Mutating a minibinder against ribosomal protein uS9

The binder covered an exposed strand edge on the small ribosomal subunit protein uS9 of Mycolicibacterium smegmatis, along with the adjoining sheet face, a neighbouring helix and nearby loops. This surface was rich in arginine and lysine, with small hydrophobic patches between the charges.

Target sequence: TDVTETEVVTESAEPREPVIIDRPIQTVGRRKEAVVRVRLVPGTGQFNLDGRTLENYFPNKVHQQLIKAPLVTVDRVDQFDIYAHLDGGGPSGQAGALRLAIARALILVQPEDRPALKKAGFLTRDPRAIERKKYGLKKARKAPQYSKR

Starting minibinder, 93 residues: SEEELLRLIKNLLEVADDIRKAESVDEVERAVKEGEARLGLKAEIEKVEEEDGVLHVVFTLSRGLRVEIFIDEDNIVMILQADPELIPPIPNQ

Structure prediction before any mutation:
């Protein structure tokens, strides 16, 4: 009797090692008048926002949750420290810009997190806000025809 | 230096605003090329693509600076990768 060990190995998703970047990456997010400059580094989940903690800078818990959402979605709240400088706009704009910058930085560091972040809507504008905004969507849409020269 | 980085970011955001107005690859390339004077650096476009209403442009600048820009109607995100001379270690340690 021939024993054949053909396993359908469900690859437990080989954990992609976090990309080890030997120099800091600067991510900049802008939403309306708010501009944030963000650096994501391996760490323990600490926030340093212009020298202040997350809760000190954003006392409104809705903003705190908004900012953490990308990290929560990919289950990496305690893997990175977030250093940011924030300027302009109000707290809501700054929180939104910070969230977007964090989401994009996470994808750079760990590309396999992109599907979860995209599905959660952290990479695009709020669909409801889009419906209320007056703009020529036709002008903003470009057919996928781009190529490198 | 921190002042050099801030000026670079400001100038790149202005280039990104010009890119946002583009309606074709040629116009994106023109916006980047016209941005060279503002930046004081030569630019070479690596990628222009659009997904889910987000324009994604990647180019390299002289001095080893690589820039990725993601643009939609409301938001701009830029990712800068460069030598430590331009992007210093974490400034708030």
């Amino acid at each position: 009797t021939d024993v054949t060990e053909t396993e359908v190995v469900t690859e437990s998703a080989e954990p992609r090692e976090p990309v080890i970047i030997d120099r800091p990456i600067q991510t900049v997010g802008r939403r309306k008048e708010a501009v944030v400059r963000v650096r994501l580094v391996p760490g323990t989940g600490q926030f340093n926002l212009d020298g202040r903690t997350l809760e000190n800078y954003f006392p409104n818990k809705v903003h705190q949750q908004l900012i953490k959402a990308p990290l929560v979605t990919v289950d990496r709240v305690d893997q990175f420290d977030i250093y940011a400088h924030l300027d302009g706009g109000g707290p809501s704009g700054q929180a939104g810009a910070l969230r977007l910058a964090i989401a994009r930085a996470l994808i750079l560091v760990q590309p396999e997190d992109r599907p979860a972040l995209k599905k959660a809507g952290f990479l695009t504008r709020d669909p409801r806000a889009i419906e209320r905004k007056k703009y020529g969507l036709k002008k903003a849409r470009k057919a996928p025809q781009y190529s490198k020269r | 230096s921190e002042e050099e980085l801030l000026r670079l970011i400001k100038n790149l955001l202005e280039v990104a605003d010009d890119i946002r107005k583009a309606e074709s690859v040629d116009e994106v390339e023109r916006a980047v090329k016209e941005g060279e004077a503002r930046l004081g650096l030569k630019a070479e476009i690596e990628k222009v693509e659009e997904e889910d209403g987000v324009l994604h442009v990647v180019f390299t600048l002289s001095r080893g600076l690589r820039v990725e820009i993601f643009i939609d109607e409301d938001n701009i995100v830029m990712i800068l990768q460069a030598d430590p001379e331009l992007i210093p270690p974490i400034p708030n340690q």

At the start, I76, M78 and L80 in the binder's fourth strand made backbone hydrogen bonds with target R30, V28 and Q26. The binder's first helix lay across the sheet, with E2 and D17 forming salt bridges to target R37 and R30. All structures and binding outcomes here were predictions, with no experimental measurements behind them. Each mutant was made from, and compared with, the best design so far, the incumbent.

The first mutant combined E73N and M78V, and their predicted effect was probably to reduce binding. Binder loop residue 73 went from grazing target K133 and Y135 to hydrogen bonding with D126 and E131. On the fourth strand, valine kept the backbone bond to target V28 but lost methionine's packing there. The binder also moved, and neither mutation could be blamed alone.

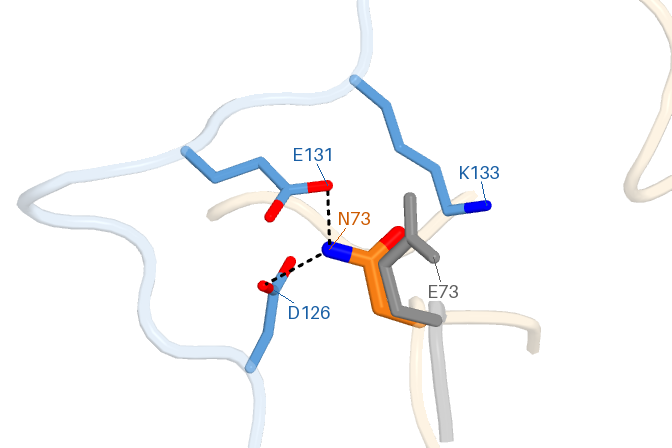
E73N near target D126, E131 and K133, with the old side chain in gray (overlaid on the new pose), the new one in orange and target residues in blue. In every panel, a dashed line is a polar contact in that particular model; only those that persist from model to model count as bonds in the text.

After D17E and D72W, the predicted affinity was probably lower. The longer acid in the first helix kept the salt bridge to target R30. In the third strand, tryptophan turned a marginal contact with target T124 and R125 into packing that extended to L100 and L123. However, the binder shifted and its E51 lost salt bridges to target R114 and K118, which may have outweighed the added packing.

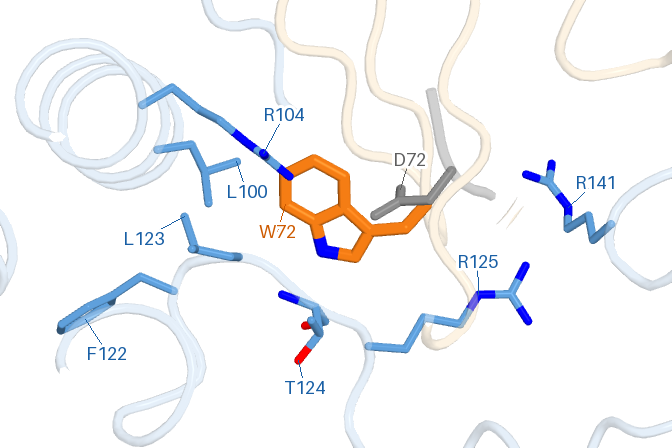
D72W among target L100, L123, T124 and R125.

Modelled binding after L6W and E73L was about the same. Tryptophan in the first helix reached beyond target R37 to V35 and H85, while the loop leucine settled against target R125, K133 and Y135, where glutamate had made little contact. Binder I79 and L80 lost packing against target R104 and Q26, so the gains and losses may have cancelled.

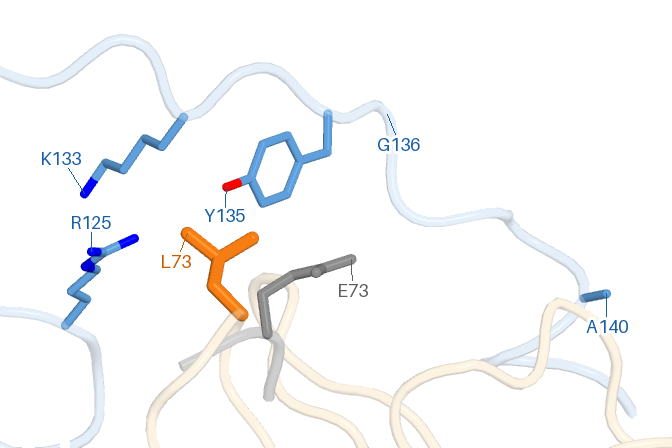
E73L beside target R125, K133 and Y135.

The mutant with V77Y and A82W was expected to bind far less tightly than the incumbent. Binder V77, on the fourth strand, had rested against target L100 and R104, and tyrosine also reached V28, G29 and A101. Loop residue 82 traded a backbone bond to target R23 for packing against Q26. The binder moved and lost salt bridges to target R37, R114 and K118, suggesting that one or both rings were too bulky.

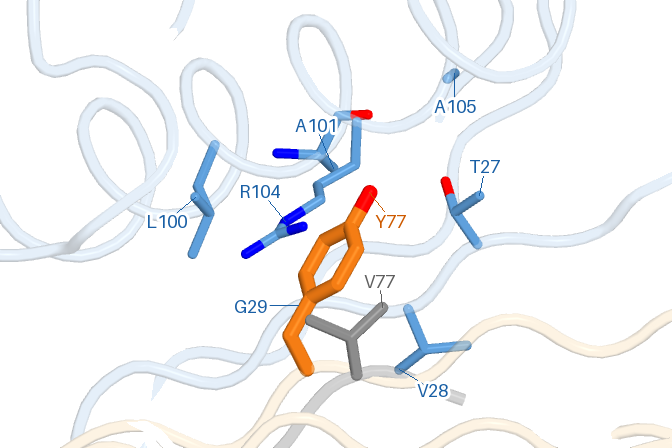
V77Y among target V28, G29, L100, A101 and R104.

What E29K and N75D did to predicted binding was improve it. Binder residue 29, in the second helix, had no steady target contact before or after. On the fourth strand, aspartate replaced a hydrogen bond to target R31 with a salt bridge, stayed against L100 and added contact with R125. An acid between arginines offered a plausible explanation, although it was not tested alone. This mutant became the incumbent.

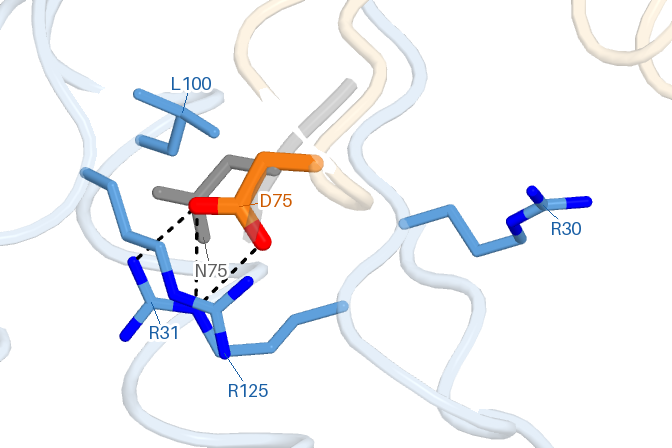
N75D with target R30, R31, L100 and R125.

After L5F and A82G, the computed affinity was higher. In the first helix, leucine had contacted target R37, whereas phenylalanine spanned both Q26 and R37, whose flat side-chain ends can suit an aromatic ring. Binder loop residue 82 only brushed target P24 in either form. The two contributions could not be separated, and both mutations were carried forward.

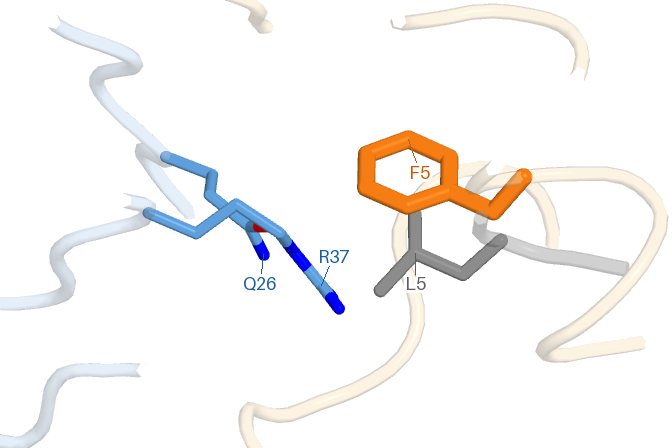
L5F against target Q26 and R37.

Predicted binding after G82V was far weaker. Glycine had just skimmed target P24, and valine found no steady partner. Binder E2 and F5 both lost hold of target R37, and binder P84 left target P24. The loop may have needed a small residue to keep its shape.

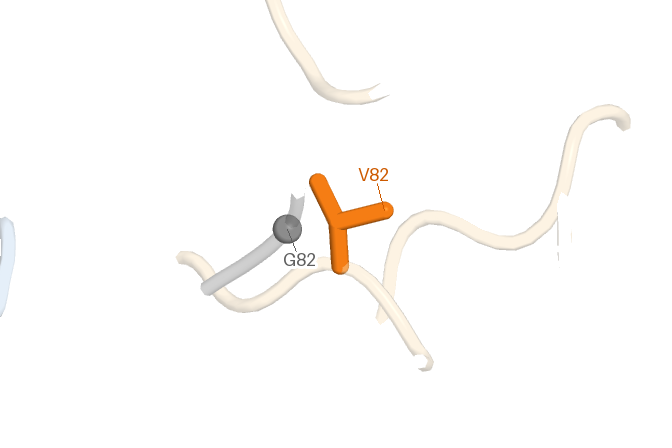
G82V, with no target residue close enough to be drawn.

The mutant carrying V54M and G82L was expected to bind much less tightly. Binder residue 54, in the second strand, remained at the fringe of target R104, L123 and T124, and residue 82 at the fringe of P24. Binder E2 and F5 again lost target R37. That resemblance to G82V pointed to bulk at position 82, without clearing the methionine.

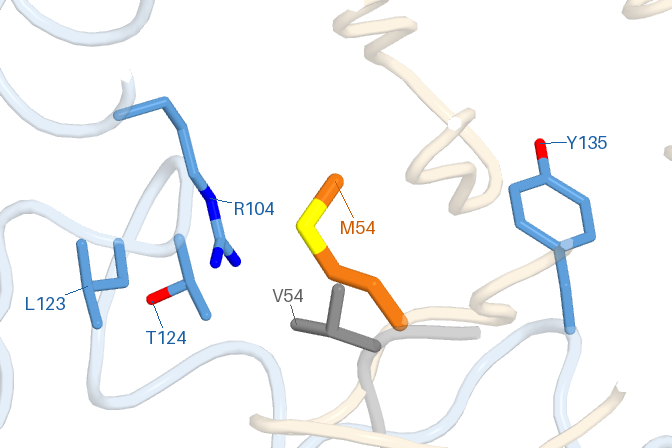
V54M near target R104, L123 and T124.

The effect of L80N and P88Q was to reduce predicted binding. Asparagine preserved the fourth strand's backbone bond to target Q26. In the binder's tail, glutamine kept a backbone bond to Q26 but lost the one to target R39, and binder F5 came away from target Q26 and R37. Either the leucine or the rigid proline may have helped organise this corner.

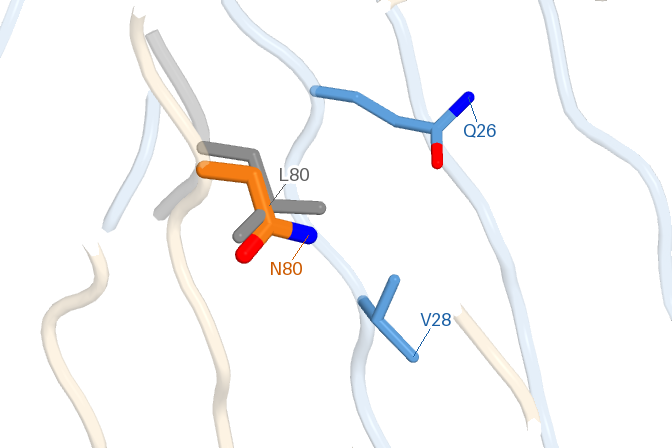
L80N beside target Q26 and V28.

After L6D, the modelled affinity was essentially unchanged. This first-helix position exchanged packing against target R37 for a salt bridge with it. The charge suited the arginine, but binder F5 and I79 lost contact with target Q26 and L108, perhaps offsetting any benefit. The incumbent stayed.

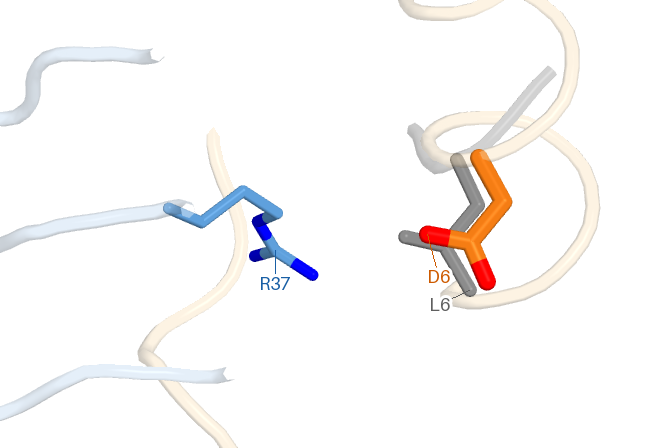
L6D next to target R37.

Binding after D52Q was predicted to be about the same. The binder loop gave up its salt bridge to target K118, and glutamine lay against target I130 instead. That charge pair appeared dispensable, possibly because binder E51 also engaged K118.

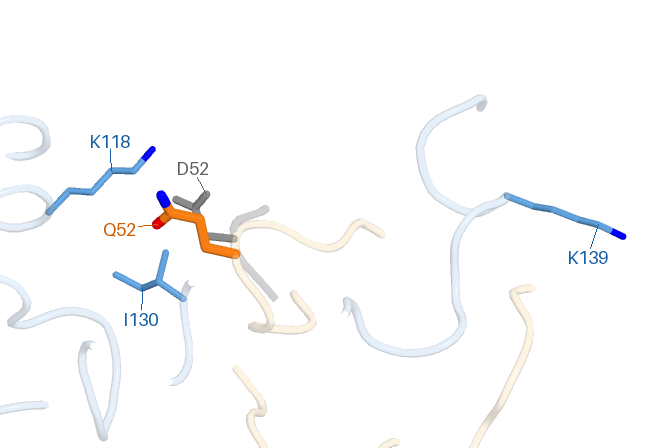
D52Q with target K118, I130 and K139.

The E50Y and I76Q mutant was expected to bind less tightly than the incumbent. In the first strand, residue 50 went from contacting target Y135 and L137 to K133, L137 and K138. Glutamine on the fourth strand retained both the backbone bond and the packing with target R30. These local contacts did not explain the loss, but the binder repositioned, and its E2, F5 and I9 lost contacts with target R37, Q26 and V28, respectively.

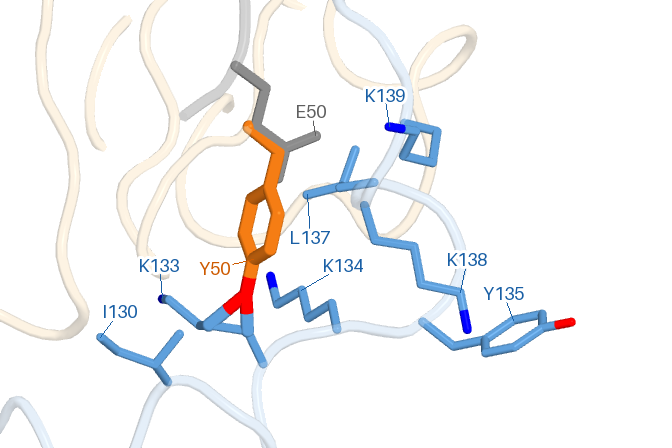
E50Y among target K133, Y135, L137 and K138.

Together, E50I and M78D did essentially nothing to predicted binding. Binder residue 50 left target Y135 and L137 for packing against A140 and a backbone bond to Q145. Aspartate at 78 lost methionine's packing against target V28 but maintained the strand pairing, suggesting that the backbone mattered more than the side chain there.

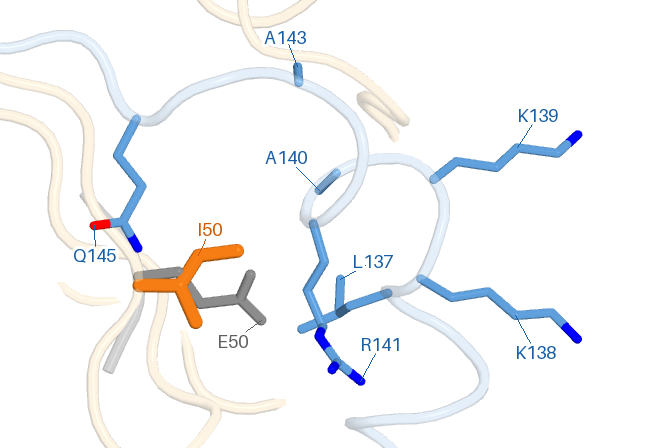
E50I near target L137, A140 and Q145.

After P84E, the predicted affinity was slightly higher. Glutamate in the binder's tail leaned on target P24 just as proline had. Elsewhere, binder D72 gained a hydrogen bond to the backbone of target R125, while binder D74 and D75 lost some packing. Extra negative charge may have suited this basic target, but the contacts gave no clear explanation. The mutation joined the incumbent.

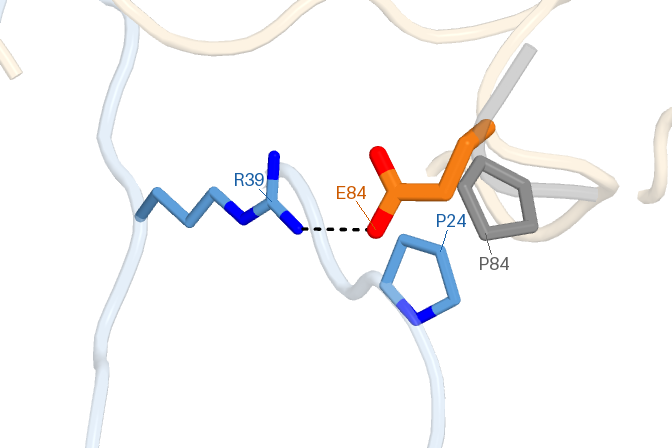
P84E with target P24 and R39.

Computed binding after E50Y alone was about the same. Glutamate had only grazed target K138 and R141, and tyrosine rested against L137 and K138, while binder E51 lost its salt bridges to target R114 and K118. This cast suspicion on I76Q in the earlier pair, although the incumbent had changed in between.

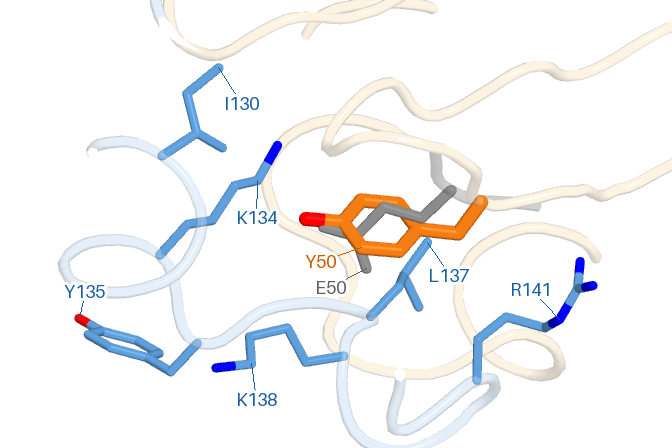
E50Y beside target L137, K138 and R141.

The mutant with D75Q and I79A was expected to bind about as well as the incumbent. On the fourth strand, glutamine lost the salt bridge to target R31 but stayed against L100 and R125, and alanine still reached target L108. Neither mutation was kept, and the result cautioned against crediting the earlier gain entirely to that salt bridge.

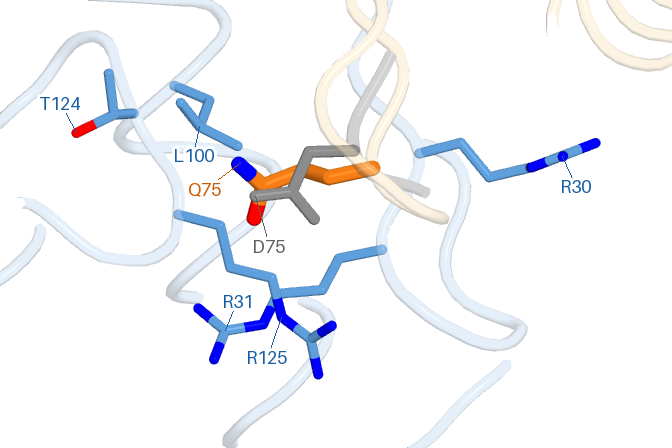
D75Q among target R31, L100 and R125.

The best design overall carried L5F, E29K, N75D, A82G and P84E, and was predicted to bind far better than the start, with a confidently modelled interface.

Final sequence: SEEEFLRLIKNLLEVADDIRKAESVDEVKRAVKEGEARLGLKAEIEKVEEEDGVLHVVFTLSRGLRVEIFIDEDDIVMILQGDEELIPPIPNQ

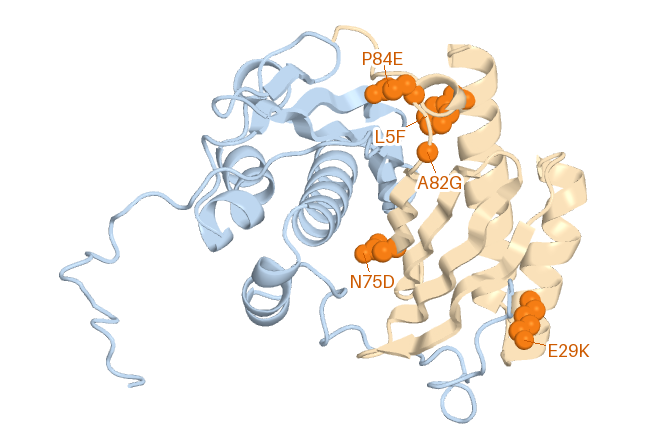
The whole final complex, with the target in pale blue, the binder in pale orange and side chains that differ from the start as orange spheres.

The predictions favored a binder that paired its backbone at positions 76, 78 and 80 with target R30, V28 and Q26, and set modest hydrophobic side chains at 77 and 79 against target L100, R104 and L108. On the first helix, they favored an acid at 2, an aromatic ring at 5 and an aliphatic residue at 9, gathered around target R37. Every plain or large predicted loss came with loss of the salt bridge from binder E2 to that arginine, although E2 itself was never mutated.

The favored design also matched target R30, R114, K118, R125 and R31 with acids at binder positions 17, 51, 52, 73 and 75, though several of these pairs could be lost at little predicted cost. Its tail had glycine at 82, a mildly helpful glutamate at 84 and a hydrophobic I90 against the target sheet. The predictions argued against larger residues at 82 and, less certainly because the mutations came in pairs, against big rings at 72 and 77 or polar replacements at 76, 80 and 88. Extra contacts with the target's C-terminal loop region were no substitute for keeping the first helix seated.